User: How can a nanobody hold on to a patch of helices and loops where small and greasy side chains mix with polar groups that need hydrogen-bond partners? My target is the peptidase C39 domain of FapD, a probable functional amyloid protease from Pseudomonas aeruginosa.

Target: QKTDFSCGAAALATILEKAYGAPLDEQAVIQGMLAHADPEIVRTQGFSMLDMKRYVESMGMRARGYRIEAAQLEQLKIPAIVLMEIRGYKHFVVLQRTQGEYVYVGDPALGHKRYALTEFAKGWNGIVFAV

Starting nanobody: EVQLVESGGGLVQPGRSLTLSCAASGFTIRTAAMGWYRQAPGKQRELVAAIFFRKEKYADSVKGRFTISRDNAKNSIYLQMNSLRPEDTALYYCAKSTVYSIQGMPSSSYLYWGQGTQVTVSS

The predicted pose of the binder on its target:
Amino acid sequence: QKTDFSCGAAALATILEKAYGAPLDEQAVIQGMLAHADPEIVRTQGFSMLDMKRYVESMGMRARGYRIEAAQLEQLKIPAIVLMEIRGYKHFVVLQRTQGEYVYVGDPALGHKRYALTEFAKGWNGIVFAV
Amino acid sequence: EVQLVESGGGLVQPGRSLTLSCAASGFTIRTAAMGWYRQAPGKQRELVAAIFFRKEKYADSVKGRFTISRDNAKNSIYLQMNSLRPEDTALYYCAKSTVYSIQGMPSSSYLYWGQGTQVTVSS
């Protein structure tokens, strides 16, 4: 299992730019999040949802994790990040939409991706990080 | 090249108001952590106010009297200073953080500075 230490920053940068018109690039978000985090923990374990929450709040915005069921994903109307483990990789991705039995994500490493809802649910802990 | 040019300082009577301006060039203030510092004679430079996106931060001594604001179209920040007191007398500096977080504003090691504008509050 591997965690890309920058994928949370990349996912958050995407949401900040696309949904909130705040064009911070990934490197700027990494540097900003490091100001709120223990660098050794980040280096070995990557950024957490708590690190992302602290940074979003430091910008004067709200962020919160919600536990939801896979069937409720279509009802989500605000930008969200989820943590997935697909094919041996754990990383944060941007939830774009659901359609039928498919979930569409923006993956910072892999680009736009589609997963069967059943496969998505296997790699997902049921938490959405809403900004 | 990052440049910060302060203006609007002057001599004012206690209880009056003054607005400071800082025009920035070489970067966009839209995504920057920016702030105002001041240095009174014989004292260390201290943070007065900072702004990053929707977050504002103020020194306790100025809360309720000073307001920081940003105009993205003019690439400028402002400090509205109301109810001025003699202890507000200082050289006021605009600052830009090299860190994209309001946490970087307290540390002077990560800041670009303007030349400063003098504010004197005296009868």

Model: It has to cover the nonpolar surface while satisfying the polar groups it buries. All structures and binding outcomes here are computed predictions, not measurements. Numbering runs sequentially along each chain, with no antibody scheme. Each mutant is compared with the working design, the best so far.

User: What does Q103→L do in CDR3? The glutamine rests against target H36.

Model: The modelled interaction gets slightly weaker, so glutamine stays. Leucine finds no lasting contact, and binder R30 loses its hydrogen bond to the backbone of target G21. A branched aliphatic group may suit the histidine less well.

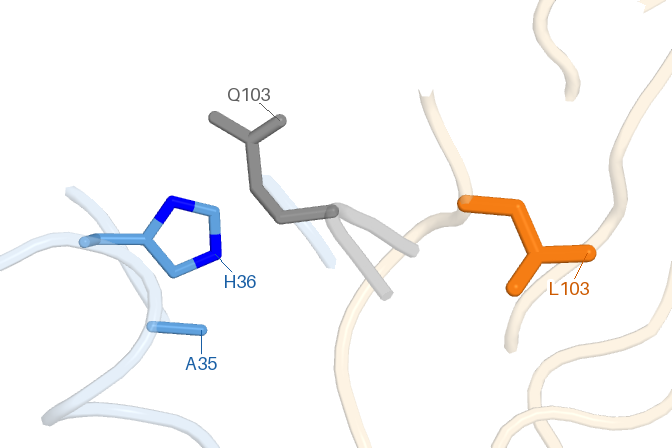
Q103→L beside target A35 and H36, with the old side chain gray, the new one orange and target residues blue. Only one of the repeated predictions is pictured each time, with dashes for its possible hydrogen bonds; only those that persist from model to model count as bonds in the text.

User: What about F52→I + R54→T + Y100→F + Q103→T? In CDR2, F52 touches target Y55 and M59, while R54 meets target G60 and M61 and makes a backbone hydrogen bond with M59. In CDR3, Y100 covers target L24 and A28, its backbone bonding to Y55, and Q103 meets target H36.

Model: This mutant is far less likely to bind, by the model, and is dropped. It has no reliable placement on the target, so no single substitution can be blamed.

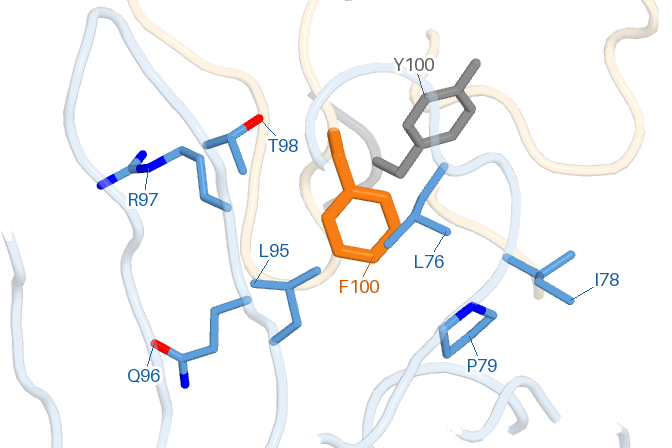
Y100→F near target L76, I78, P79 and R97, with the earlier binder overlaid.

User: And Q103→Y, again replacing the glutamine against target H36?

Model: This is expected to be a stronger binder and becomes the working design. Tyrosine keeps the H36 contact and reaches target S58, so its broad ring probably bridges the two. Binder F53 also trades target L24 for Y20 and M61.

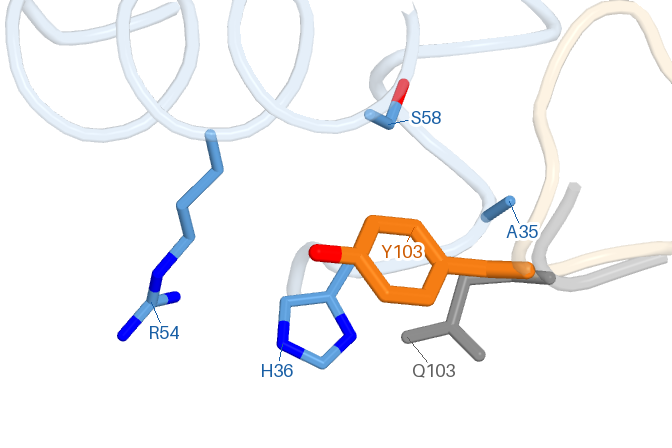
Q103→Y among target A35, H36, R54 and S58.

User: What happens with I102→N? This CDR3 isoleucine lies against target S58.

Model: The modelled interaction gets much weaker, so isoleucine stays. No dependable binding arrangement emerges. Its nonpolar bulk may seal the interface or support the loop in a way a polar amide cannot.

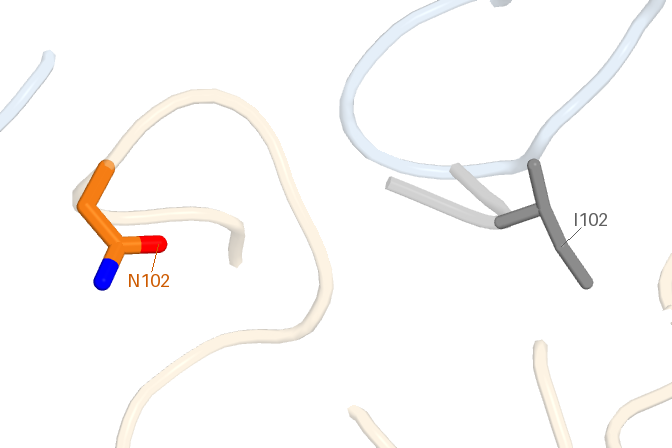
I102→N with the earlier binder overlaid and no target residue near enough to draw.

User: How about R30→I + K55→A + Y100→P + S109→K? R30 in CDR1 bonds to the backbone of target G21, and K55 in CDR2 lies along target S58, M59 and G60. Y100 covers target L24 and A28, while S109 in CDR3 has no regular partner.

Model: By the model, this mutant is more likely to bind, and all four substitutions carry forward. I30 touches target P23. A55 keeps the contact and backbone hydrogen bond with target M59. P100 sits on target A28, Q31 and G32, retaining the backbone bond to Y55, and K109 makes no lasting contact. Proline may stiffen the loop and fit closely over the helix's small residues, but its contribution is not isolated.

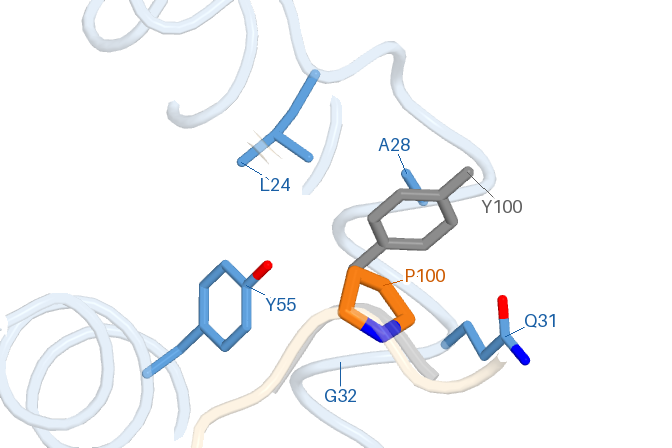
Y100→P with target L24, A28, Q31, G32 and Y55.

User: What of V99→I + S101→N + Y103→L, all in CDR3? V99 grazes target Q31 and A35. S101 now only brushes target G32, A35, H36, Y55 and S58, and Y103 leans on target H36 and S58.

Model: The modelled interaction gets stronger, making this the working design. N101 hydrogen-bonds to target H36, S58 and the G32 backbone, and nestles against G32, A35 and Y55. I99 still only grazes the target, L103 has no stable contact, and binder T98 loses a backbone bond to target Q31. Asparagine reaches farther than serine and its amide both donates and accepts hydrogen bonds, which plausibly outweighs those losses, though it is not tested alone.

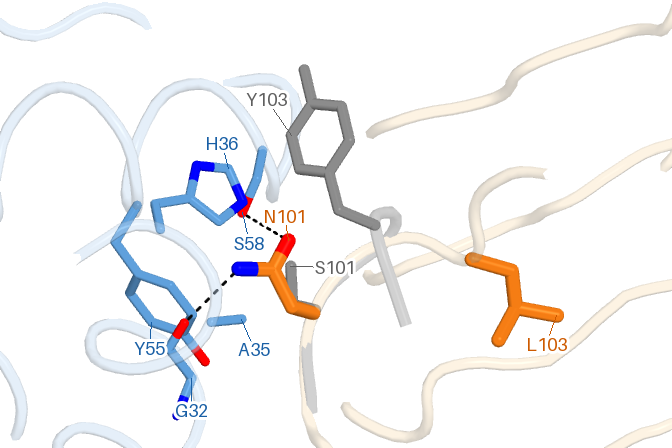
S101→N + Y103→L with target G32, A35, H36, Y55 and S58.

User: And I99→S, where the isoleucine just skims target Q31 and A35?

Model: The expected result is a much weaker binder, so I99 remains. Serine skims only Q31, and neighbouring P100 loses its packing on target A28, Q31 and G32. New contacts from F53 to target G21 and N101 to target H36 apparently do not compensate. A branched nonpolar residue at 99, whether valine or isoleucine, probably helps position the loop.

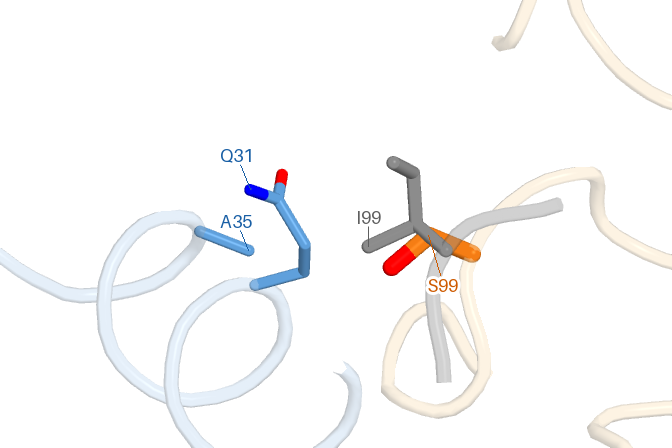
I99→S beside target Q31 and A35.

User: What comes of R54→M + I99→V + N101→S + I102→N? R54 lies along target M59 to M61, I99 skims target Q31 and A35, N101 bonds to target G32, H36 and S58, and I102 touches target S58.

Model: Binding is far less likely, by the model, and the working design stands. No trustworthy complex forms. I102→N is already damaging alone in an earlier design and may be enough, though the others could contribute.

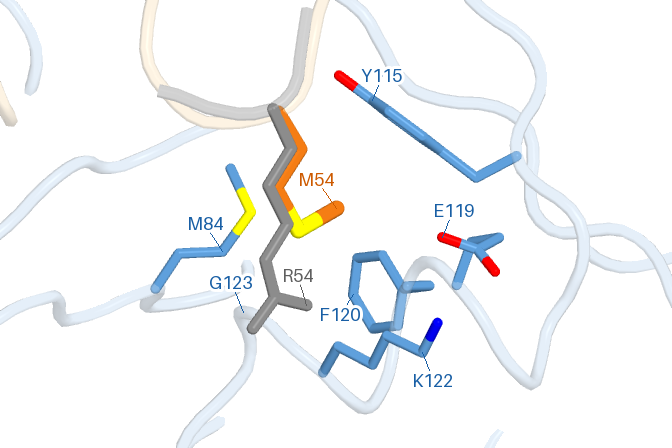
R54→M near target M84, Y115, E119 and F120, with the earlier binder overlaid.

User: Consider T31→Y + F53→Y + R54→F + A55→M. T31 in CDR1 touches target A22, P23 and L24, and F53 sits among target Y20, A22, M59 and M61. R54 and A55 pair with the backbone of target M59.

Model: The modelled interaction becomes much weaker, and the set is discarded. The nanobody's position is uncertain. Added bulk might crowd this close approach to the target's backbone, but no contacts confirm that.

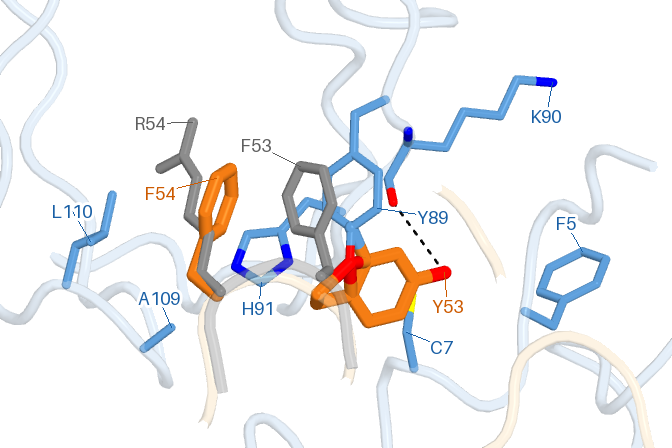
F53→Y + R54→F near target F5, C7, Y89 and H91, with the earlier binder overlaid.

User: What about R54→S + P100→I + N101→S + G104→A? R54 borders target M59 to M61, P100 covers target A28, Q31 and G32, and N101 bonds to target G32, H36 and S58. G104 in CDR3 has no consistent contact.

Model: This is expected to be a far weaker binder and is not kept. Its contacts cannot be read reliably. Replacing P100 and N101 together may undo CDR3's fit, though the individual effects are unresolved.

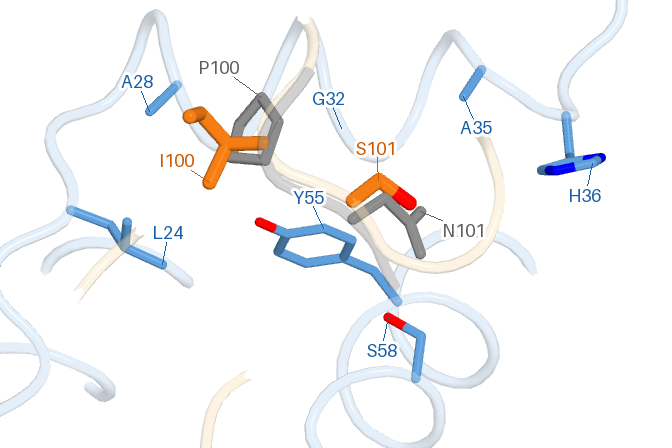
P100→I + N101→S with target A28, G32, H36, Y55 and S58.

User: And T31→Y + F52→I + I99→L? T31 meets target A22 to L24, F52 lies on target Y55, S58 and M59, and I99 brushes target Q31 and A35.

Model: The model makes this mutant much less likely to bind, so nothing carries forward. It finds no convincing orientation. T31→Y and F52→I each recur from unfavorable combinations, which casts suspicion on both without isolating either.

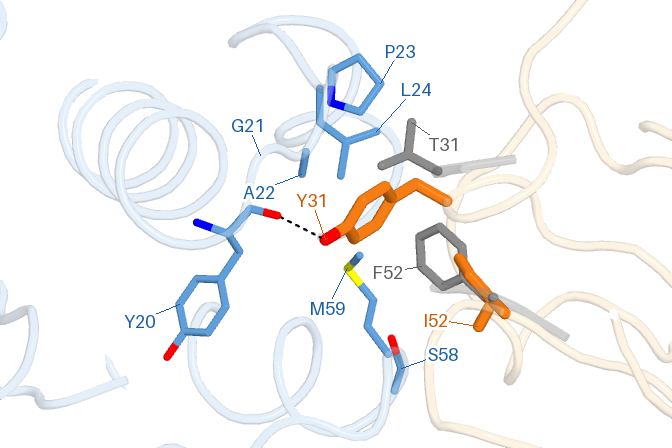
T31→Y + F52→I with target A22, P23, L24, S58 and M59.

User: How does F53→W + I99→H + P100→Y fare? F53 contacts target Y20, A22, M59 and M61, while I99 and P100 face the target helix from A28 to A35.

Model: A much weaker binder is expected, and it is set aside. The predicted geometry is unreliable. Tyrosine at 100 is accommodated in the starting design, so the cause may lie in the other substitutions or the loop's altered context.

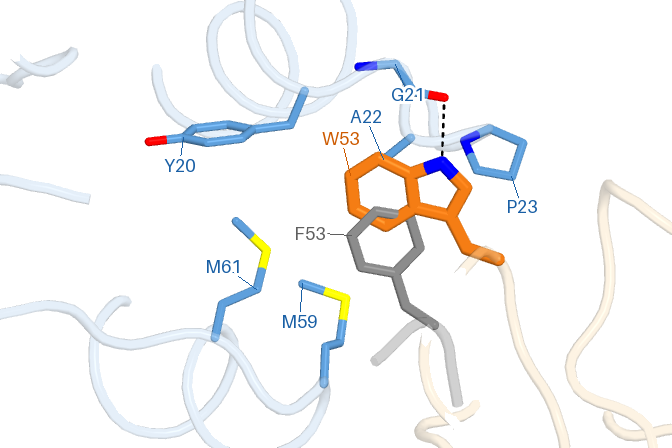
F53→W with target Y20, A22, M59 and M61.

User: What does R54→M do alone? The arginine touches target G60 and M61 and bonds through its backbone to M59.

Model: The modelled interaction weakens greatly, so arginine stays. No well-defined complex remains. Methionine could make the same backbone bond, which suggests that arginine's charge or shape matters, although its contacts show no salt bridge to explain this.

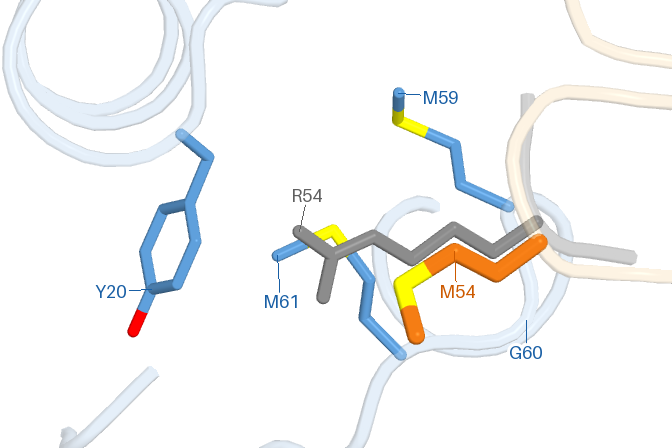
R54→M beside target Y20, M59, G60 and M61.

User: And F53→Y, at the ring surrounded by target Y20, A22, M59 and M61?

Model: It is far less likely to bind, by the model, and phenylalanine is retained. Tyrosine hydrogen-bonds to the backbone of target Y20 and still touches A22, M59 and M61. However, I30 loses target P23, R54 loses target M61, and P100 loses target A28. Accommodating the hydroxyl seems to shift the binder, costing more than the new bond returns.

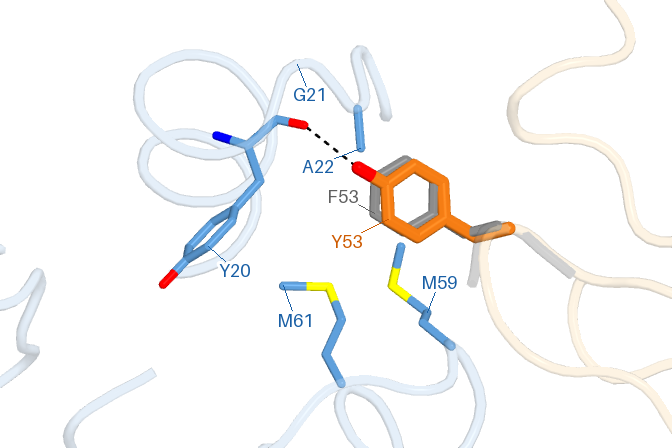
F53→Y with target Y20, G21, A22, M59 and M61.

User: What about P100→W? The proline rests on target A28, Q31 and G32, its backbone bonded to target Y55.

Model: This mutant is expected to bind much more weakly, so proline stays. The model cannot place it with confidence. Since tyrosine fits here in earlier designs, tryptophan may be too large, or the present loop may depend on proline's constraint.

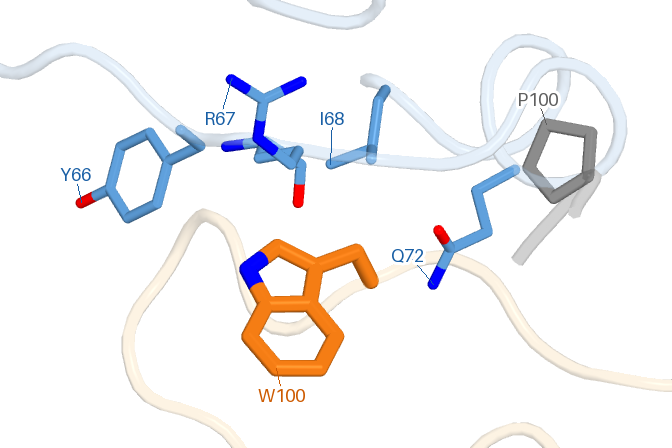
P100→W near target Y66, R67, I68 and Q72, with the earlier binder overlaid.

User: And A55→N + I99→M + P100→S? A55 pairs with target M59, I99 skims target Q31 and A35, and P100 covers target A28, Q31 and G32.

Model: The modelled interaction gets far weaker, and the working design is unchanged. No credible binding mode appears. Single substitutions show that 99 and 100 are sensitive, so a disturbed CDR3 is plausible, but A55→N could also matter.

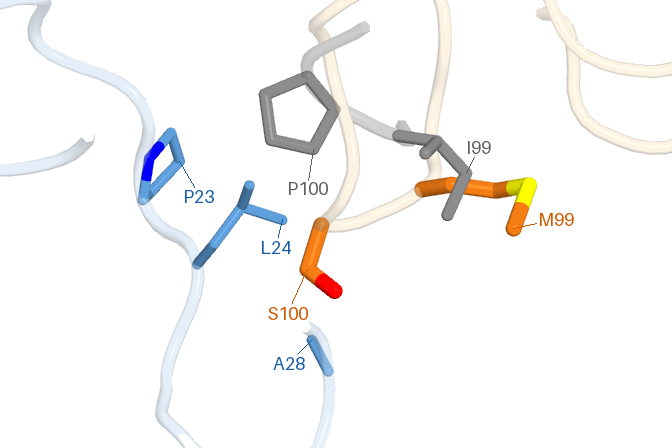
I99→M + P100→S near target P23, L24 and A28, with the earlier binder overlaid.

User: Which design comes out best, and what does this target want?

Model: The best carries R30→I + K55→A + V99→I + Y100→P + S101→N + Q103→L + S109→K. It is expected to be a far stronger binder than the start, with moderate confidence in its predicted interface.

Final nanobody: EVQLVESGGGLVQPGRSLTLSCAASGFTIITAAMGWYRQAPGKQRELVAAIFFRAEKYADSVKGRFTISRDNAKNSIYLQMNSLRPEDTALYYCAKSTIPNILGMPSSKYLYWGQGTQVTVSS

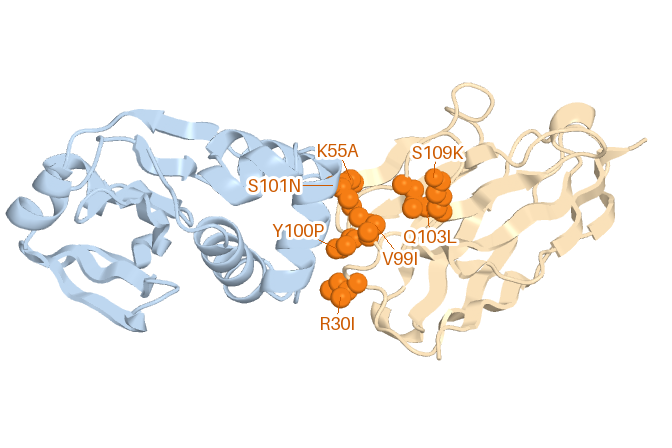
The whole final complex, with the target pale blue, the binder pale orange and side chains that differ from the start as orange spheres.

In CDR2, the predictions favor phenylalanines at 52 and 53 around target M59, arginine at 54, and backbone pairing from 54 and 55 to that methionine, with alanine sufficient at 55. In CDR1, modestly sized I30 and T31 cover the target loop around P23.

In CDR3, they favor a branched nonpolar residue at 99, compact proline at 100 against the target helix, an amide at 101 bonding to target G32, H36 and S58, and isoleucine at 102. The preferences at 30, 31, 52, 55 and 101 rest only on contacts and combined substitutions.

They disfavor small polar residues at binder positions 99 and 102, a ring hydroxyl at 53, methionine at 54 and tryptophan at 100.